Target, a DUF4286 domain-containing protein from Barnesiella: MIIFNTTYHADNARKDEFIDWLKESYIPTVVEHGLLREPQLTRIFADNEDEGTSLSLQFKSPDTESLERWHEECGEALLAEMQKRFGDQVLGFSTLLEVIDL

Starting binder, an antibody Fv with heavy (HC) and light (LC) variable domains: VH: QVQLQQSDAELVKPGASVKISCKASGYISNEQSIHWAKQKPEQGLEWIGYIVALFEKSKYNEKFKGKATLTADKSSSTAYMQLNSLTSEDSAVYFCKRGFFDHWGQGTTLTVSS VL: DIQMTQSPASLSVSVGETVTITCRASENIKNKLAWYQQKQGKSPQLLVYAASNLADGVPSRFSGSGSGTQYSLKINSLQSEDFGSYYCQHYLSFVSTFGGGTRLEIK

Folding the sequences together gives this model.
Amino acid sequence: MIIFNTTYHADNARKDEFIDWLKESYIPTVVEHGLLREPQLTRIFADNEDEGTSLSLQFKSPDTESLERWHEECGEALLAEMQKRFGDQVLGFSTLLEVIDL
Amino acid sequence: QVQLQQSDAELVKPGASVKISCKASGYISNEQSIHWAKQKPEQGLEWIGYIVALFEKSKYNEKFKGKATLTADKSSSTAYMQLNSLTSEDSAVYFCKRGFFDHWGQGTTLTVSS
Amino acid sequence: DIQMTQSPASLSVSVGETVTITCRASENIKNKLAWYQQKQGKSPQLLVYAASNLADGVPSRFSGSGSGTQYSLKINSLQSEDFGSYYCQHYLSFVSTFGGGTRLEIK
């Protein structure tokens, strides 16, 4: 089980619009595609929130192969739309997390 | 305002190797593919391959397997292309590009001469 | 691999004329086609994506059309700054190819 985490940094002027777009377009599109599941969107507490808002968006993938297929079929196009809408006012960095059973 | 900055022009001898860099100015997503293309003087564009740093995954045009090696540094937002066993046929401008149809780097001229 | 056949290879035209450049794909690319303009000594610049969508800042005299295996770029009322080379590219998958290019020259 893999968690696909992306940490976003959004300019405060665009933060609410970005969150709305994630909720209304990005997340539904990912869920509809069907390879990634269980979205979780969180705000990251940061030392200097006056300069921007940090968010974490996570999905679960059964394995890395499913995530790579999702990226080819869906994710790259969504990333292109995000960057077209928000430009450099939203930056992202992705990490892959392996779930370790407790 | 993201710009792709490529390394400077190279003049090299046949048989050598070269490593061309492509660095984004500013922060970019490691999820994006970085593509490479070749353009010989007065000729068209030829796709070499791509790399996605997040997955450490690269794929090549069959013509460039063994010629080109693509790598990326997740932490520095820099992608690299190494070209091996250089011949005069490798003399060209090489471009990097972010994503399917996003911004292009300025190009790196490679001259292979005896 | 999907082959892209672009025509014509070159055109000599006057300012104010209308130009059409075509690309044919060896299989259905589902409108995943981009058009680029390249000035001599410069990097390619995106004109059209998804077969028909103009990139930001591209003049409305440019238009893309087509579907399946046949695609076209049209330039209405050609301007002097439109000289250069034009390329199509499919991006149906990450393994992509370019058309052979079209050099547009002033008559």

The target site comprised a helical stretch from Leu67 to Lys84 and the strand residues Phe4 and Leu91 to Leu96. The helices presented several glutamates alongside His71 and Leu79, while the strands offered hydrophobic side chains and accessible backbone. The starting binder engaged this surface mainly through CDR-H1 and CDR-H2, with further contacts from CDR-H3 and the light chain.

All structures and binding outcomes were computed, and none was measured. Each variant was compared with the parent, the best design at that point. Numbering is sequential along each chain, and residues without an HC or LC label belong to the target.

Following HC Tyr27Ser + Leu54Met, the binder was predicted to bind more weakly. HC Tyr27 had rested against Leu91 and Gly92 and formed a hydrogen bond to the Gly92 backbone, whereas the short serine only grazed this region. In CDR-H2, the methionine kept the leucine's contacts with Phe4, Ser94 and Leu96 but lost Thr95. Both mutations thinned the contact with the strands, and their effects could not be separated.

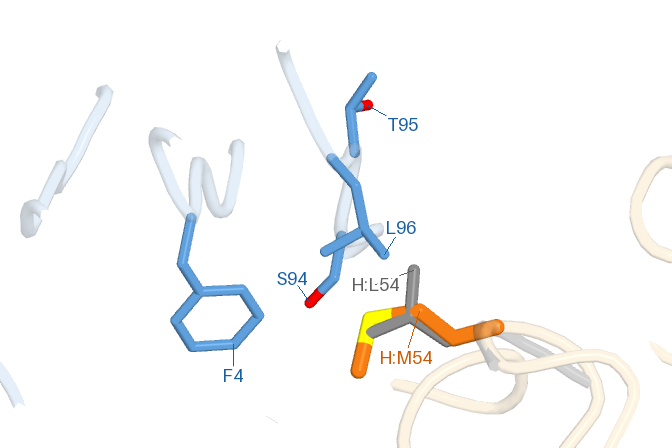
HC Leu54Met beside target Phe4, Ser94, Thr95 and Leu96, with the old side chain in gray, the new one in orange and target residues in blue. Only one of the repeated predictions is pictured each time, with dashes for its possible hydrogen bonds; the text counts only contacts that most of the models share.

When HC Asn30Trp was examined, predicted binding was greatly diminished. This CDR-H1 asparagine had lain against Phe93 and Ser94 and was hydrogen bonded to the Ser94 backbone. With tryptophan, the complex could not be modelled reliably. A small amide is well suited to pairing with exposed strand backbone, and the bulky indole probably could neither fit the space nor reproduce that bond.

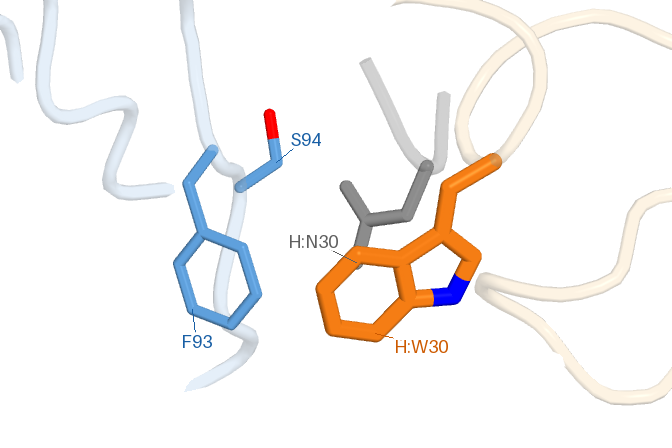
HC Asn30Trp with target Phe93 and Ser94.

The HC Tyr27Lys + Ile28Val variant was predicted to bind better, and it became the parent. The lysine gave up the tyrosine's packing and backbone hydrogen bond, retaining only a marginal contact with Leu91. The valine, like the isoleucine before it, just brushed Gly92. Elsewhere, HC Tyr50 gained a hydrogen bond to Glu72. The local contacts did not explain the improvement, but they showed that the HC Tyr27 interactions were dispensable, so their loss alone may not have accounted for the earlier serine result.

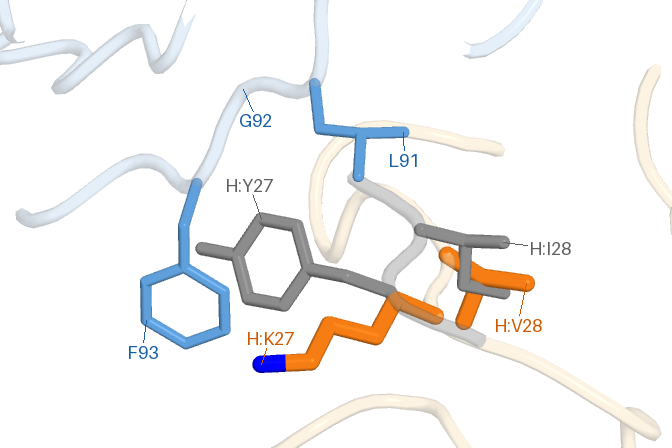
HC Tyr27Lys + Ile28Val with target Leu91, Gly92 and Phe93.

With HC Val52Ala + Lys59Tyr, the binder was expected to hold the target far less firmly. In the parent's CDR-H2, HC Val52 sat against His71 and HC Lys59 formed a salt bridge with Glu72. The variant had no dependable placement on the target. Alanine offers less surface to the histidine ring, and tyrosine replaces a flexible cation with a neutral aromatic group, so either mutation could have contributed.

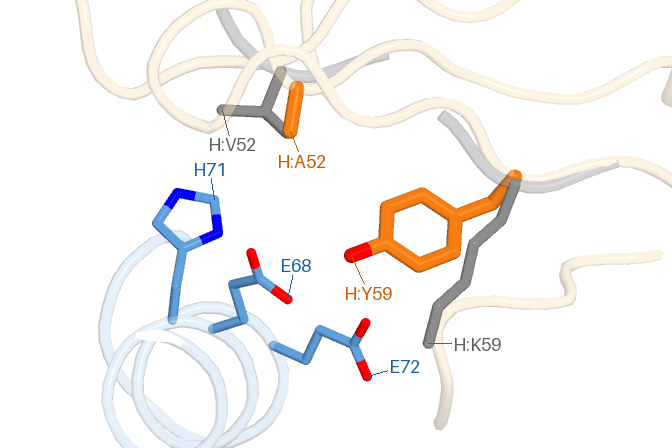
HC Val52Ala + Lys59Tyr laid onto the parent's pose, with target Glu68, His71 and Glu72.

Following HC Gln32Trp + Gly99Glu, predicted binding was much weaker. HC Gln32 had contacted Leu79, and HC Gly99 in CDR-H3 had lain just within reach of Glu76. The binding mode of the variant was too uncertain to assign new contacts. Crowding by the tryptophan and repulsion between the new glutamate and Glu76 were both plausible causes.

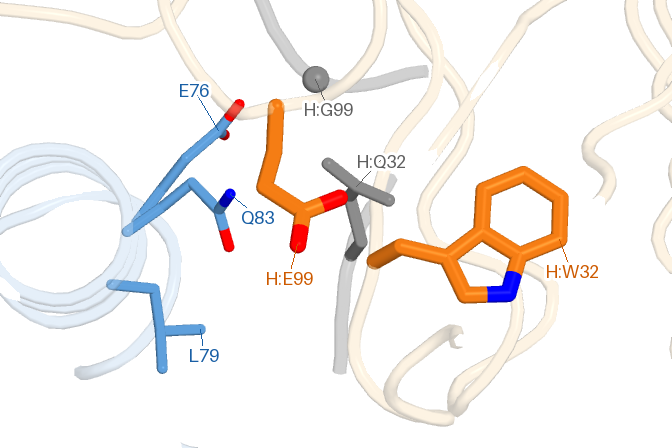
HC Gln32Trp + Gly99Glu with target Glu76, Leu79 and Gln83.

The combination HC Phe101Ile + LC Phe94Ser left predicted binding essentially unaffected, and it was not carried forward. The isoleucine kept the Ala80 contact in CDR-H3 and added Lys84. In CDR-L3, the phenylalanine had covered His71, Glu72 and Glu76. The serine lost His71 but made a hydrogen bond to Glu76 and a backbone-to-backbone bond with Glu72. HC Phe100 also gained Ala77 and LC Val95 gained Glu72, while HC Leu54 lost Phe4. The gains and losses apparently balanced, suggesting that neither aromatic ring was essential.

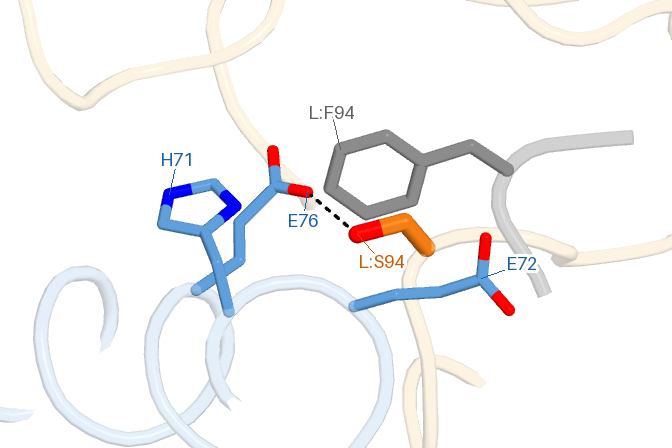
LC Phe94Ser with target His71, Glu72 and Glu76.

The HC Ser33Glu + Gly99Glu variant was predicted to bind far worse. HC Ser33, in CDR-H1, had held Glu76 through both its hydroxyl and its backbone, with HC Gly99 close to the same residue. No credible complex was obtained for the variant. The mutations removed a hydrogen-bond donor and introduced carboxylates near an acidic side chain, which probably caused repulsion. HC Gly99Glu had now appeared in two strongly unfavorable pairs, although never alone.

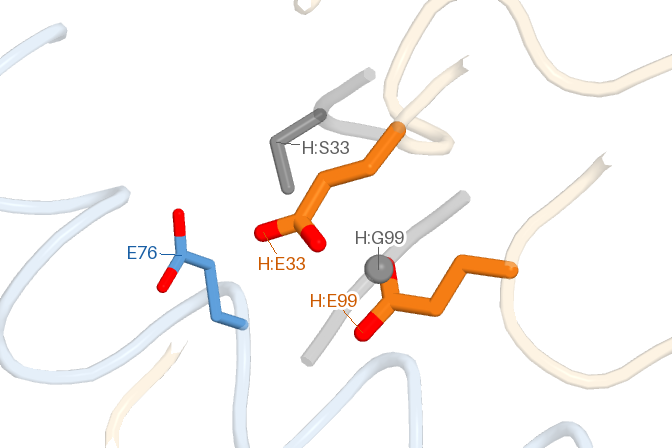
HC Ser33Glu + Gly99Glu with target Glu76.

With HC Ser33His + Lys57Tyr, the binder's predicted hold on the target was much less firm. The parent's hydrogen bonds from HC Ser33 to Glu76 and its salt bridge from HC Lys57 to Glu68 gave way to a model with no well-defined interface. Histidine can donate a hydrogen bond but needs considerably more room than serine, and tyrosine cannot supply the lysine's charge. Disturbing both glutamate partners at once may have caused the large loss.

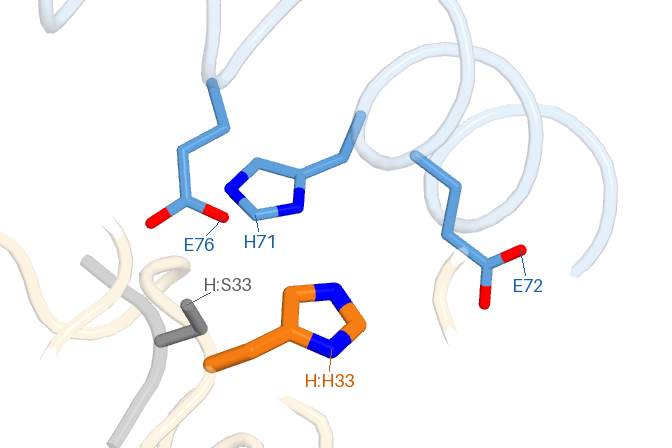
HC Ser33His laid onto the parent's pose, with target His71, Glu72 and Glu76.

Following HC Tyr50Leu + Lys59Arg, the binder was predicted to bind about as strongly as before, and the parent was retained. The hydrogen bond from HC Tyr50 and the salt bridge from HC Lys59, both to Glu72, disappeared, and neither replacement made a persistent target contact. HC Phe100 again picked up Ala77. These CDR-H2 bonds to Glu72 therefore seemed to contribute little, as is common for polar interactions that compete with water. By inference, the earlier HC Val52Ala + Lys59Tyr result reflected more than a lost salt bridge.

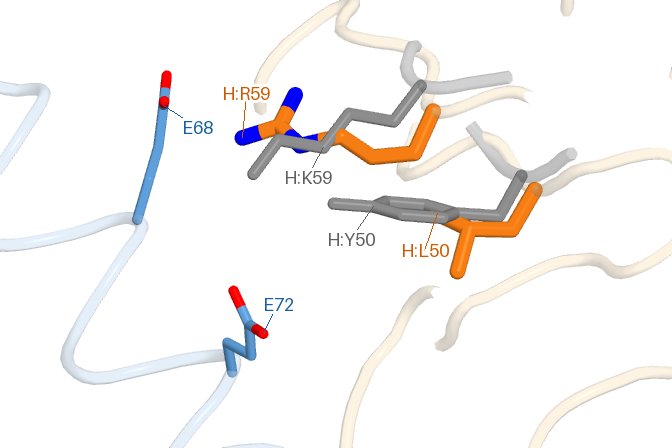
HC Tyr50Leu + Lys59Arg with target Glu68 and Glu72.

HC Glu31Tyr was examined on its own, and it diminished predicted binding. The CDR-H1 glutamate had lain against His71 and Leu79, with its backbone hydrogen bonded to His71. The tyrosine preserved that bond and the Leu79 contact, but exchanged packing against His71 for contact with Ser94. Side-chain contact with the histidine thus appeared more valuable than the added reach toward the strand.

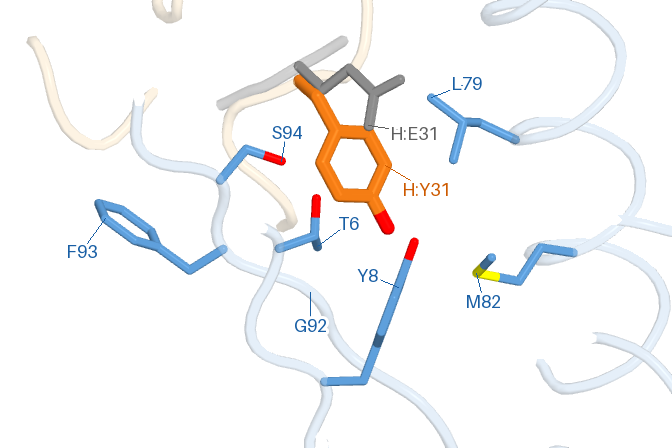
HC Glu31Tyr among target residues including Leu79, Phe93 and Ser94.

The HC Phe101Tyr + LC Phe94Leu variant was predicted to bind better, and both mutations were carried forward. The tyrosine kept Ala80 and extended to Lys84. The smaller leucine retained Glu72 but lost the phenylalanine's contacts with His71 and Glu76, and HC Phe100 gained Ala77. The same Lys84 and Ala77 contacts had appeared in the neutral isoleucine and serine variant, so they were not a sufficient explanation. The new pair may have fitted the helical surface better, but neither mutation could be credited individually.

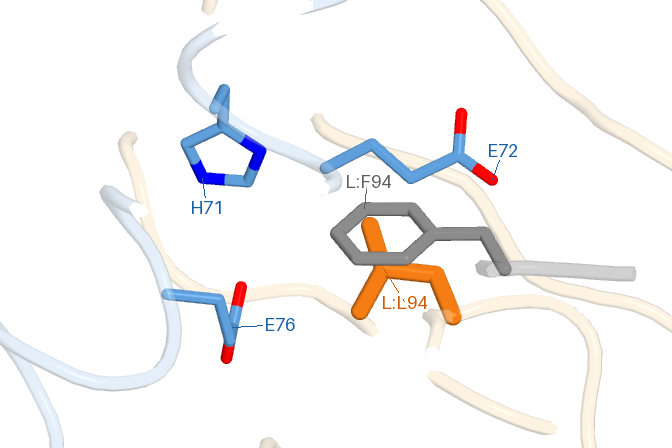
LC Phe94Leu with target His71, Glu72 and Glu76.

With HC Ser33Tyr + Lys59Arg, the binder was expected to hold the target much less firmly. The parent's bonds from these positions to Glu76 and Glu72 could no longer be traced, because the variant had no reliable orientation. HC Lys59Arg had been tolerated in an earlier pairing, which made the tyrosine the likelier cause. Glutamate, histidine and tyrosine at HC position 33 had all accompanied large losses, consistent with a tight space suited to a small hydroxyl side chain.

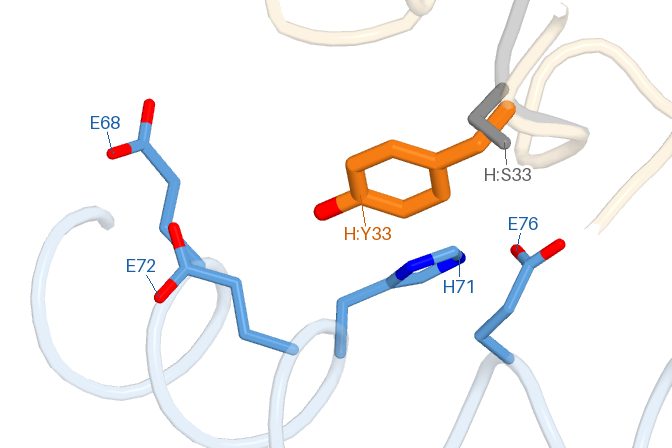
HC Ser33Tyr with target Glu68, His71, Glu72 and Glu76.

Following HC Leu54Lys + Phe100Ile, predicted binding was far weaker. The isoleucine maintained the phenylalanine's contacts with Glu76 and Ala77. The lysine, however, only skimmed Ser94, where the leucine had been seated against Phe4, Ser94 and Leu96. The binder shifted on the target, HC Lys27 lost Leu91, and HC Asn30 lost both Phe93 and its bond to the Ser94 backbone. This pattern suggested that a charge at the hydrophobic patch had loosened the grip on the strands, although an effect of the isoleucine was not excluded.

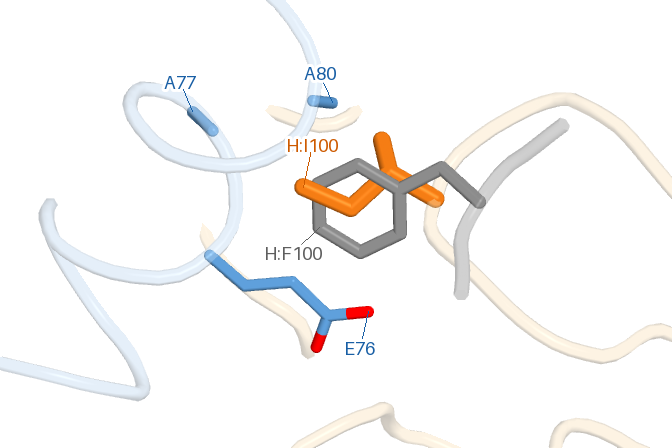
HC Phe100Ile with target Glu76, Ala77 and Ala80.

When HC Gly99Pro + Phe100Glu was examined in CDR-H3, predicted binding was diminished. The proline made fuller contact with Glu76 than the glycine had. The glutamate left the phenylalanine's site on Glu76 and Ala77 and formed a hydrogen bond to Gln83, while HC Tyr101 lost Ala80. The new polar bond apparently did not compensate for the lost nonpolar packing, and the proline may also have constrained the loop.

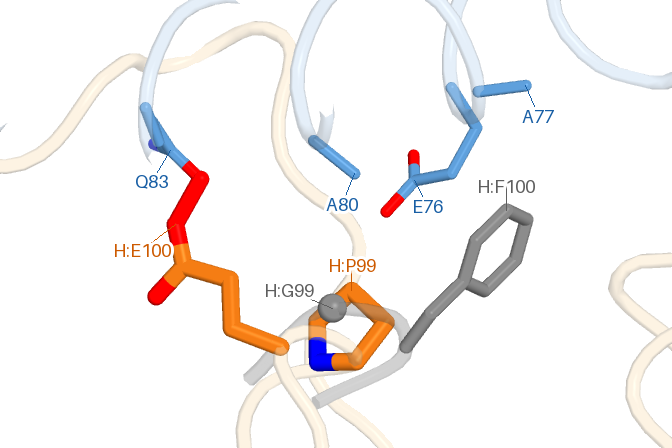
HC Gly99Pro + Phe100Glu with target Glu76, Ala77, Ala80 and Gln83.

The HC Phe55Tyr variant was predicted to bind far worse. This CDR-H2 phenylalanine had nestled among Leu67, Glu68, His71 and Leu96. The tyrosine gained a hydrogen bond to His71 and kept the other contacts except Leu67. Because the only chemical difference was a hydroxyl group, the large loss suggested a closely fitted, largely nonpolar pocket in which the added oxygen displaced the ring or was costly to bury.

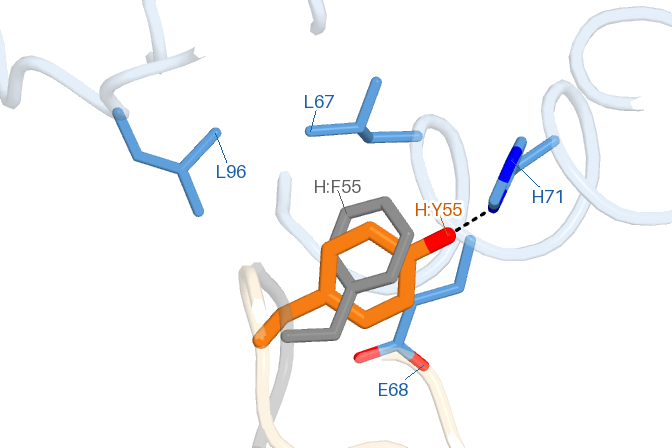
HC Phe55Tyr with target Leu67, Glu68, His71 and Leu96.

With LC Ser93Arg, the binder was predicted to hold the target more firmly, and the mutation was kept. The CDR-L3 serine had made no lasting contact, whereas the arginine came lightly into contact with Glu72 and Glu73. No salt bridge was seen, so the gain may have come from general electrostatic attraction to this acidic edge of the site.

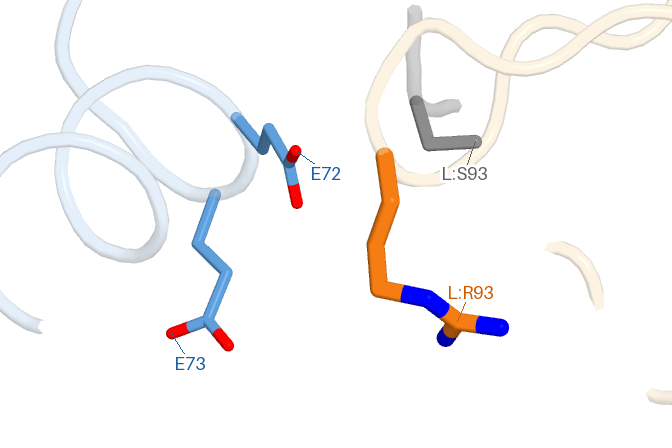
LC Ser93Arg with target Glu72 and Glu73.

The best design overall carried HC Tyr27Lys + Ile28Val + Phe101Tyr and LC Ser93Arg + Phe94Leu: VH: QVQLQQSDAELVKPGASVKISCKASGKVSNEQSIHWAKQKPEQGLEWIGYIVALFEKSKYNEKFKGKATLTADKSSSTAYMQLNSLTSEDSAVYFCKRGFYDHWGQGTTLTVSS VL: DIQMTQSPASLSVSVGETVTITCRASENIKNKLAWYQQKQGKSPQLLVYAASNLADGVPSRFSGSGSGTQYSLKINSLQSEDFGSYYCQHYLRLVSTFGGGTRLEIK

It was predicted to bind far better than the starting binder, and its interface was modelled with confidence. In this model, HC Tyr101 contacted Ala80 but no longer Lys84, and LC Leu94 lay against both Glu72 and Glu76.

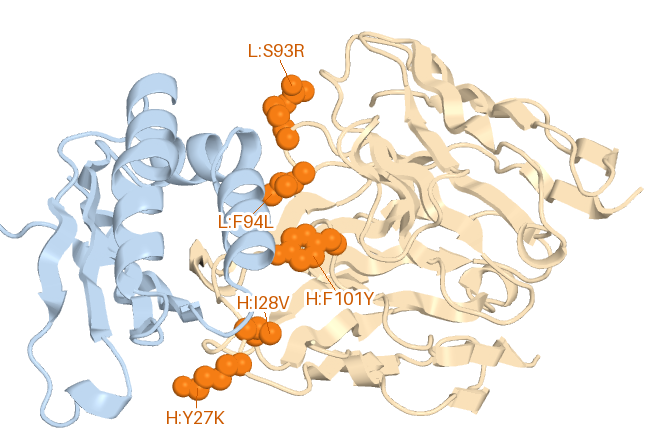
The final complex, with the target in pale blue, the binder in pale orange and side chains that differ from the start as orange spheres.

Overall, the predictions favored preserving the central CDR-H1 and CDR-H2 contacts. These were an unsubstituted phenyl ring at HC Phe55 against Leu67, His71 and Leu96, a small amide at HC Asn30 for the Ser94 backbone, and HC Glu31 against His71 and Leu79. Paired mutations also supported a branched hydrophobic residue at HC Leu54, a small hydrogen-bond donor at HC Ser33 for Glu76, and nonpolar packing at HC Phe100. HC Gln32, Val52 and Lys57 were changed only in strongly unfavorable pairs, so their individual roles remained uncertain. The predicted gains came around this core, from lysine and valine at HC positions 27 and 28, tyrosine at HC 101 together with leucine at LC 94, and a cation at LC 93 near Glu72 and Glu73. The predictions disfavored bulky residues at HC 30 and 33, added charge or polarity at HC 54 and 55, and new acidic side chains near Glu76.